A nanobody against a SUF system Fe-S cluster assembly protein, edit by edit

The target was a SUF system Fe-S cluster assembly protein from Pseudomonadota.

Target sequence: MNETLTPYIKKPEGADDKPIESGARPRTPEELRPDIVDALRTVYDPEIPVNIYDLGLIYNFEIDEDYFVDVSMTLTAPGCPVAETFPGIVENAVKSVVGVSDARVELTFDPPWTMDNMSEEAKLELGMI

Starting nanobody (VHH), numbered sequentially along the chain: QLQLVESGGGLVQPGGSLRLSCEASGFTVSSMAMYWYRQAPGKQRELVAFILIFGFIYYADSVKGRFTISRDNAKNTVYLQMNSLRPEDTAIYYCVTTVGRGGEVTFYWGKGTPVTVSS

Structure prediction before any mutation:
């Protein structure tokens, strides 16, 4: 059975070790940022075996005063059939962060993605540098 | 059972050409991303080229303009046409694909085909 065209969640070893702190003050939007980045790093591209954050597919995200997260992202190519399913997977990953009220993903292809968008760590992992 | 078998390597003079083949079984090459890696003795493996399902192609800077990756779906085969070969292209060349399932990625490597470019 082949599921190569489906985005998937891969949890890094140890990523679930950070329990949600009980009794702490409500977090500010800025305090949620690292957890949102961690959630984005659990989502993997189905063609290039790199999480979408390190692949450079996330152009930006904004967290408003109601803790709604608006994500702008792209894909490696505009014609990918995953364009219909990817936003929902990313939205669900971001919504899983405690403190996030809801999330929306907007796909854009302007500017188009390039290999230069990848983090240096991802380039090393793929053997590009 | 997913398998990748490379062929076409050998000994060639600088400036020569070789065409590597990667015959796949257990899947269709048009349905998965296909990669060529190489590893020279004593060096880390290096990504040479890949072709994605919808035709996006990448080449390493060191081979751009000299190497061409392509697919022949009828033969279920991926090729690497290597022109203007240089001694620094000497390596074992590997055909690679990935299969994602249930949140995991498995890398499938061929056994490799050696290429030697003698100066």
């Amino acid at each position: 059975m082949n599921e190569t065209l489906t985005p998937y969640i891969k949890k890094p070893e140890g990523a679930d070790d950070k329990p949600i702190e009980s009794g702490a003050r409500p977090r500010t939007p800025e305090e949620l940022r690292p957890d949102i980045v961690d959630a984005l790093r659990t989502v993997y591209d189905p063609e290039i075996p790199v999480n979408i954050y390190d692949l450079g597919l996330i152009y930006n995200f904004e967290i408003d005063e109601d803790y709604f997260v608006d994500v702008s992202m792209t894909l490696t190519a505009p014609g990918c059939p995953v364009a219909e399913t990817f936003p929902g997977i990313v939205e669900n990953a971001v919504k899983s962060v405690v403190g996030v009220s809801d999330a929306r993903v907007e796909l854009t292809f302007d500017p188009p993605w390039t290999m230069d968008n990848m983090s240096e760590e991802a380039k090393l992992e793929l053997g590009m540098i | 059972q997913l398998q990748l078998v490379e062929s076409g390597g050998g000994l060639v003079q600088p400036g020569g050409s070789l065409r590597l083949s990667c015959e796949a079984s257990g899947f269709t090459v048009s349905s998965m991303a296909m990669y060529w890696y190489r590893q020279a003795p004593g060096k880390q493996r290096e990504l040479v080229a890949f072709i994605l399902i919808f035709g996006f192609i990448y080449y390493a800077d060191s081979v751009k303009g000299r190497f061409t990756i392509s697919r022949d779906n009828a033969k279920n085969t991926v090729y690497l046409q290597m022109n203007s070969l240089r001694p620094e292209d000497t390596a074992i060349y590997y055909c690679v694909t990935t299969v994602g399932r249930g949140g995991e990625v498995t890398f499938y490597w061929g056994k490799g085909t050696p290429v030697t470019v003698s100066s």

All structures, and all verdicts on whether an edit helped, hurt or made no difference to binding, were computed rather than measured.

The first mutant carried Y35K in the binder's CDR1, where Tyr35 hydrogen-bonded to the backbone of target Glu47. With Y35K in place, the target was predicted to be engaged less well than by the starting design. No reliable pose emerged, but a flexible lysine probably could not stand in for a hydroxyl held in position by a rigid ring. Tyr35 stayed.

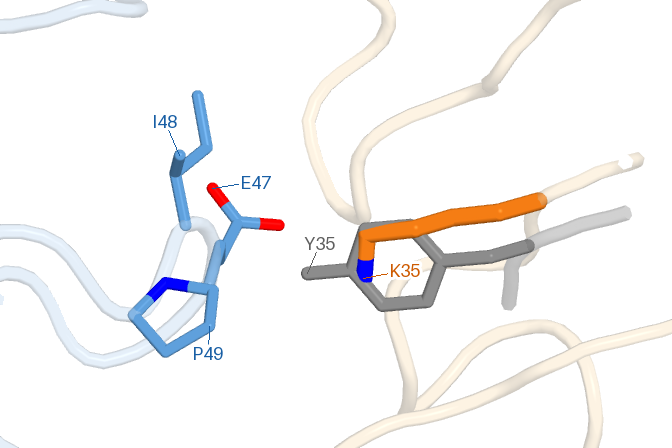
Y35K, with the old side chain in gray, the new one in orange, and target Glu47, Ile48 and Pro49 in blue. Each close-up shows one of several predicted models, with close polar atoms joined by dashes; the text counts only contacts that most of the models share.

S31Q lengthened a CDR1 serine that only grazed target Asn2 and Thr4. Introducing it left the predicted affinity about the same. The glutamine brushed target Thr4 and Leu5, apparently trading one marginal contact for another, and the edit was not kept.

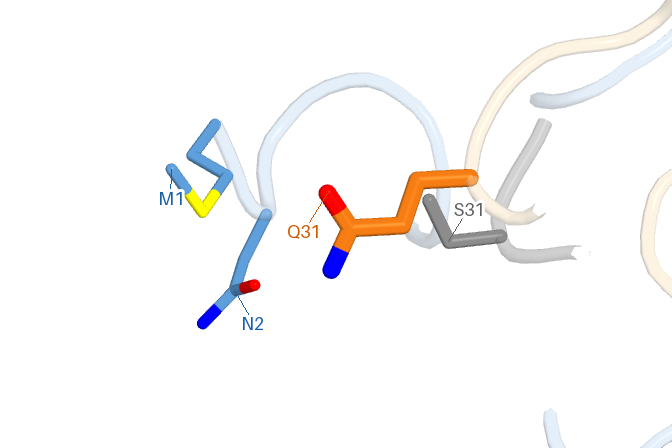
S31Q beside target Met1 and Asn2.

The next mutant paired F50Y in CDR2 with R101M in CDR3. Phe50 rested against target Met115, while Arg101 hardly reached target Met1 and Glu3. When the pair was modeled, the complex was strongly destabilized, and both edits were dropped. There was no trustworthy pose to inspect. A new hydroxyl beside a greasy methionine may have been costly, though this mutant could not separate the two edits.

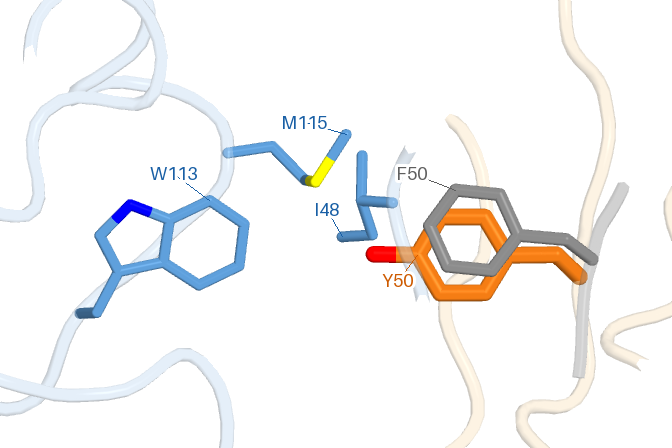
F50Y with target Ile48, Trp113 and Met115.

L52F and I53V changed neighbors in CDR2. Leu52 lay against target Glu47 and Ile48, and Ile53 touched target Leu5 and Glu47, with a backbone hydrogen bond to the latter. This mutant looked like a far worse binder in the prediction and was set aside. Its placement was uncertain. Enlarging one side chain while shortening the next might have disturbed the fit around target Glu47, but neither edit could be blamed alone.

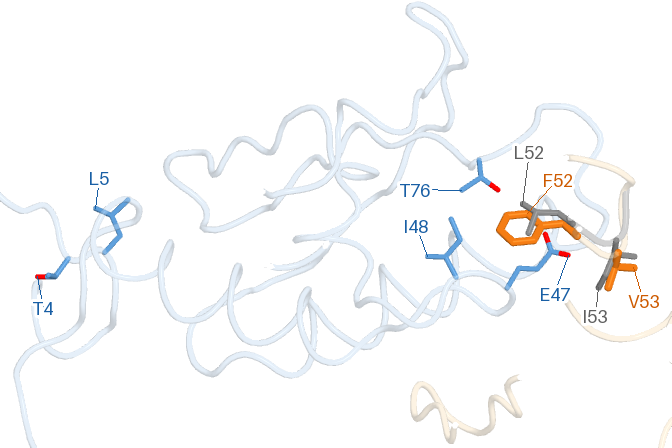
L52F and I53V with target Thr4, Leu5, Glu47, Ile48 and Thr76.

F50M and F54A together removed two aromatic rings from CDR2. Phe50 had contacted target Met115, and Phe54 had leaned on target Leu5, Cys80 and Pro81. With both edits in place, the target was predicted to be engaged better, making this the best design so far. Met50 reached target Ile48 as well as Met115, while Ala54 only skimmed target Glu47 and Ala77. Flexible methionine may have suited the hydrophobic surface, or losing the ring at position 54 may have let the loop settle. Both edits were carried forward.

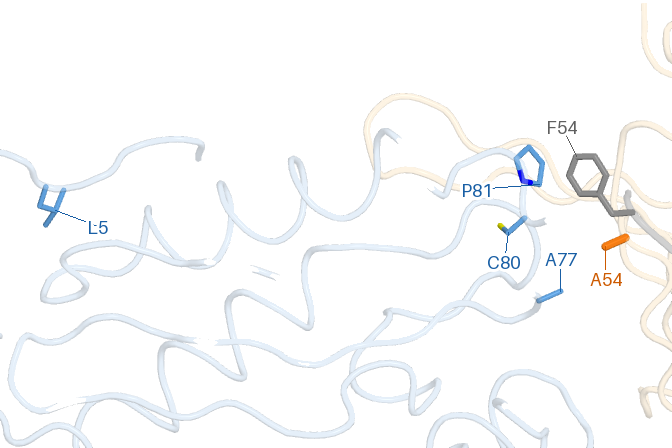
F54A with target Leu5, Ala77, Cys80 and Pro81.

Y58F took the hydroxyl off a CDR2 tyrosine that sat against target Met115 and Met128. The edit decreased the predicted affinity, so Tyr58 was retained. The mutant gave no dependable pose. The hydroxyl seemed to matter, although the tyrosine's contacts did not show why.

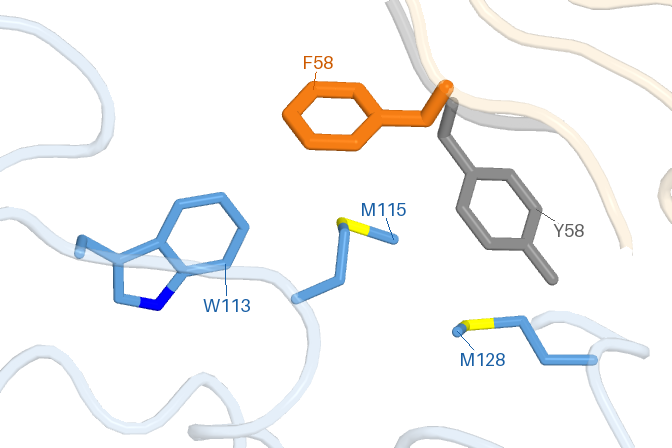
Y58F laid onto the earlier design's pose, with target Trp113, Met115 and Met128.

In CDR3, F107L replaced a phenylalanine that pressed on target Pro49. When it was modeled, the complex was greatly stabilized, and the mutant became the best design so far. Leu107 still touched Pro49, and elsewhere binder Leu52 gained contact with target Thr76 and binder Thr98 with target Glu47. The smaller hydrophobic side chain plausibly preserved the local packing while letting other parts of the binder sit closer.

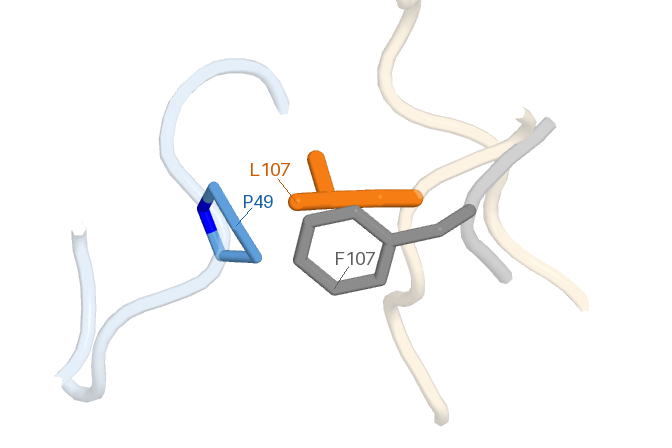
F107L next to target Pro49.

E104G removed the side chain of a CDR3 glutamate that had no consistent contact with the target. The mutant was predicted to bind neither better nor worse than the best design so far and was not adopted. Gly104 came only lightly against target Tyr8, suggesting that this position contributed little at that stage.

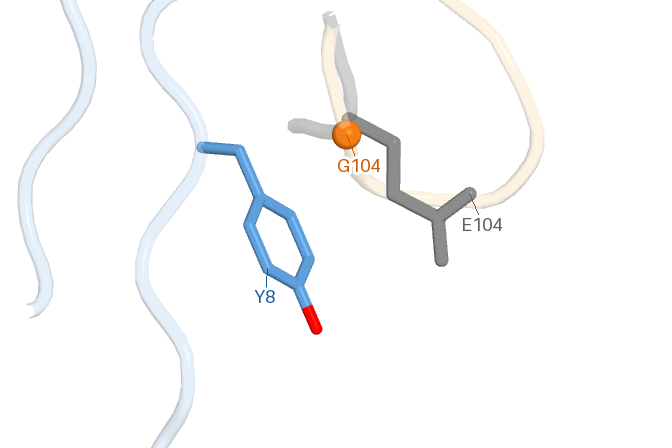
E104G near target Tyr8, with the old binder laid onto the new pose.

A33D put a negative charge in CDR1, where Ala33 nestled against target Glu47. With A33D in place, predicted engagement of the target was far worse, and the alanine stayed. The binder could not be placed with confidence. Aspartate likely needed more room than the site offered, and repulsion from the target's glutamate may have added to the cost.

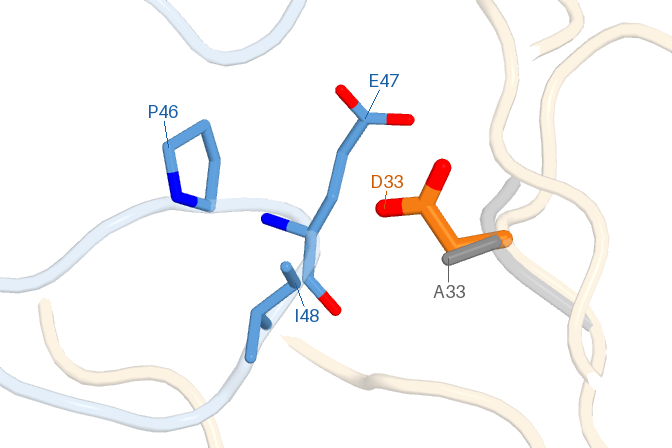
A33D laid onto the earlier design's pose, with target Pro46, Glu47 and Ile48.

L52F then appeared on its own, at a point when Leu52 touched target Glu47, Ile48 and Thr76. Introducing it left the computed affinity essentially unchanged, so leucine remained. Phe52 kept those partners and added target Trp113. Binder Phe56 moved from Trp113 to target Ala77 and Pro78, while binder Met50 lost target Met115 and binder Ile53 lost target Pro81. Gains and losses seemed to cancel. This cast suspicion on I53V, or the combination, in the earlier double mutant, although the surrounding design had since changed.

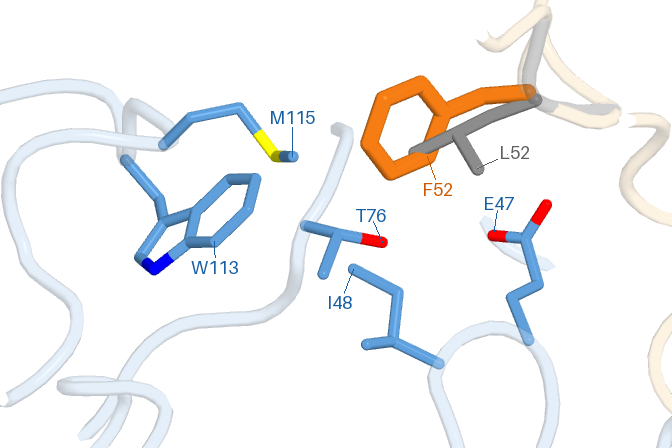
L52F with target Glu47, Ile48, Thr76, Trp113 and Met115, the old binder laid onto the new pose.

Y58M exchanged the CDR2 ring lying on target Met115 and Met128 for a flexible chain. In the model the complex was destabilized, and the edit was discarded. Met58 held on to Met115 but not Met128, and binder Leu52 lost touch with target Thr76. Since phenylalanine had also fallen short, the site appeared to prefer the whole tyrosine, hydroxyl included, to a merely hydrophobic residue.

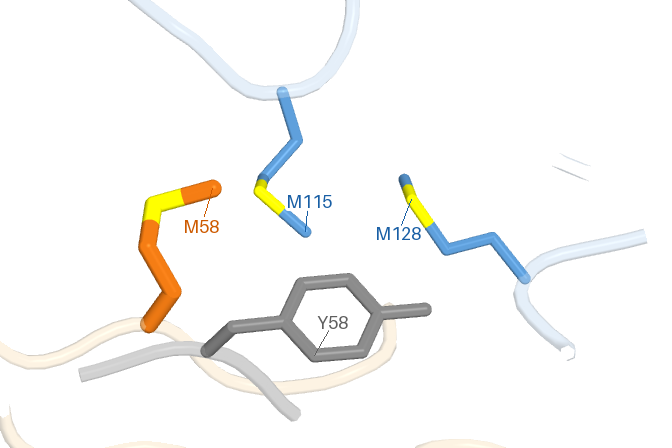
Y58M with target Met115 and Met128.

M50Y put a ring back in CDR2, where Met50 bridged target Ile48 and Met115. The mutant looked like a far worse binder in the prediction, so Met50 stayed. Tyr50 touched only Ile48. Binder Leu52, Ala54 and Phe56 lost target Ile48, Gly79 and Trp113 respectively, though Phe56 picked up target Ala77. The rigid, hydroxyl-tipped ring probably pushed CDR2 out of position, which would also fit the earlier mutant containing F50Y.

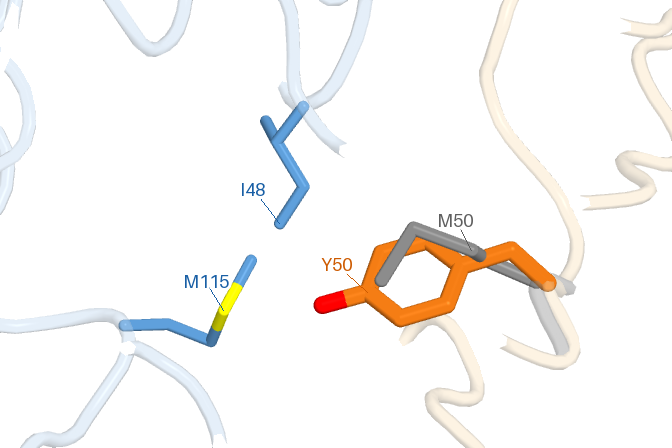
M50Y with target Ile48 and Met115, the old binder laid onto the new pose.

M32R changed a CDR1 methionine that had touched target Thr4 at the start but by now had no steady partner. With M32R in place, the target was predicted to be engaged better, and the edit joined F50M, F54A and F107L in the best design so far. Arg32 hydrogen-bonded to the backbone of target Asn2 and Glu3 and lay along target Leu5. Binder Thr28 gained a hydrogen bond to target Glu3, and binder Glu104 and Val105 met target Tyr8 and Leu5 respectively, although binder Thr98 lost a hydrogen bond to the backbone of target Glu47. Arginine's reach and hydrogen-bond donors likely helped secure the target's N-terminal stretch.

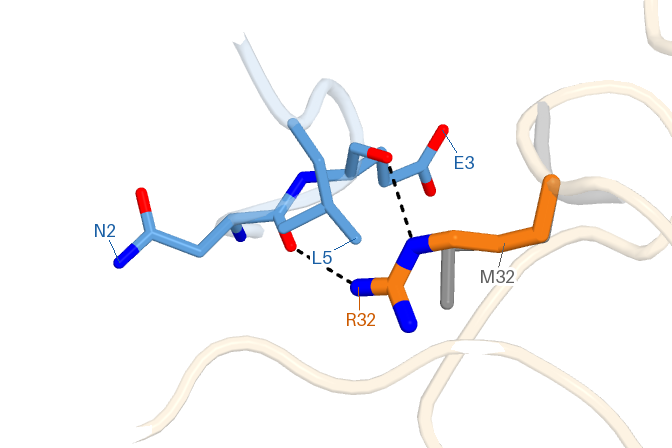
M32R with target Asn2, Glu3 and Leu5, the old binder laid onto the new pose.

T98Y enlarged a CDR3 threonine that rested on target Glu47. Introducing it lowered the predicted affinity, and it was not kept. Tyr98 hydrogen-bonded to target Tyr8 and the backbone of target Asp45 and spread across target Pro46 through Pro49, while binder Ile53 gained target Leu5. However, binder Glu104 came off Tyr8, and binder Val105 lost both its contact with Leu5 and its backbone hydrogen bond to Tyr8. The tyrosine seemed to displace interactions worth more than those it made.

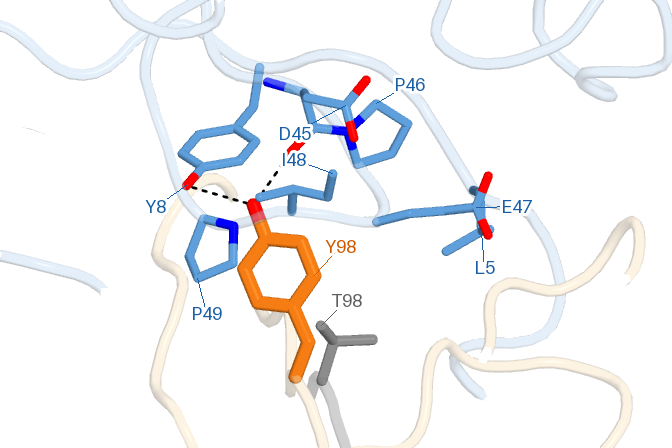
T98Y with target Leu5, Tyr8 and Asp45 through Pro49.

A33R placed a positive charge where the CDR1 alanine met target Glu47. When it was modeled, the complex was severely destabilized, and Ala33 was retained. No convincing pose was found. With both charges faring badly here, the likeliest constraint was space, which an opposite charge to the glutamate could not overcome.

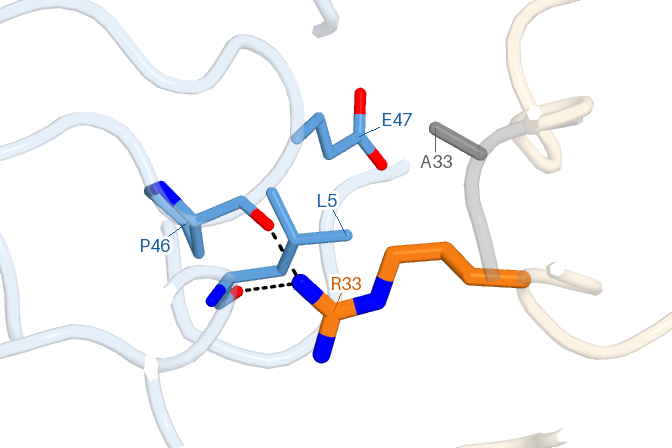
A33R with target Leu5, Pro46 and Glu47.

M50R in CDR2 came together with V105M in CDR3. Met50 contacted target Ile48 and Met115, and Val105 sat among target Leu5, Tyr8, Pro46 and Pro49, with a backbone hydrogen bond to Tyr8. The mutant was predicted to be a far worse binder than the best design so far, and neither edit was kept. Its pose was unresolved. A charge on a hydrophobic patch, a longer chain in valine's snug site, or both could have been responsible.

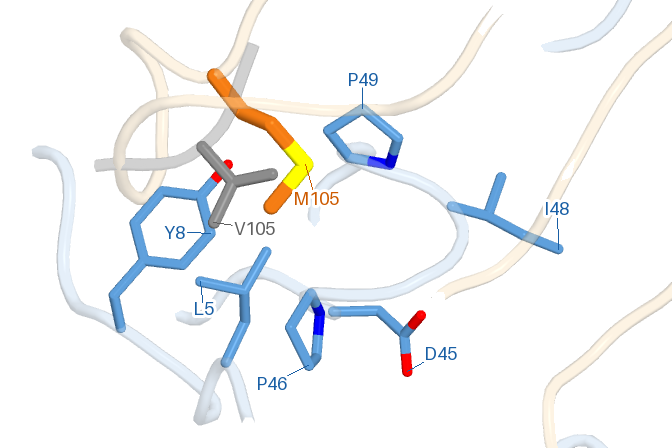
V105M laid onto the earlier design's pose, with target Leu5, Tyr8, Asp45, Pro46, Ile48 and Pro49.

The best design overall carried M32R, F50M, F54A and F107L. It was predicted to bind far better than the starting nanobody, with a confidently modeled interface.

Final sequence: QLQLVESGGGLVQPGGSLRLSCEASGFTVSSRAMYWYRQAPGKQRELVAMILIAGFIYYADSVKGRFTISRDNAKNTVYLQMNSLRPEDTAIYYCVTTVGRGGEVTLYWGKGTPVTVSS

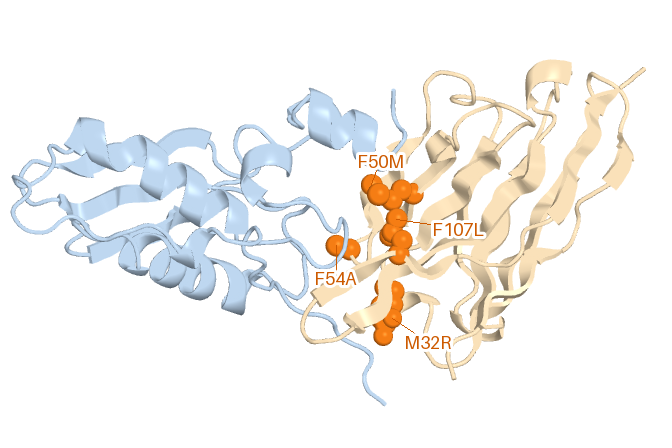
The whole final complex, with the target in pale blue, the binder in pale orange and the side chains that differ from the start as orange spheres.

The predictions favored a binder that fitted closely around the target's Glu47, Ile48 and Pro49 loop. On the binder, that meant a tiny Ala33, a hydrogen-bonding Tyr35, a compact Thr98, and leucine over phenylalanine at 107. Ile53 and Val105 supplied packing and backbone hydrogen bonds, though neither was edited alone, and position 52 accepted leucine or phenylalanine. Against the target's hydrophobic Trp113, Met115 and Met128, the favored binder set Phe56, an intact Tyr58 and a flexible Met50, the last arriving together with a small Ala54. Binder Arg32 donated hydrogen bonds to the target's N-terminal backbone, while framework Tyr37 and Leu47, never edited, bonded to the backbone of target Leu126 and Gly127.

The predictions disfavored larger, charged residues at binder position 33, lysine at 35, tyrosine at 50 or 98, and phenylalanine or methionine at 58. They tended to reward modest side chains at the center of the interface, with a long polar one reaching for the target's backbone at its edge.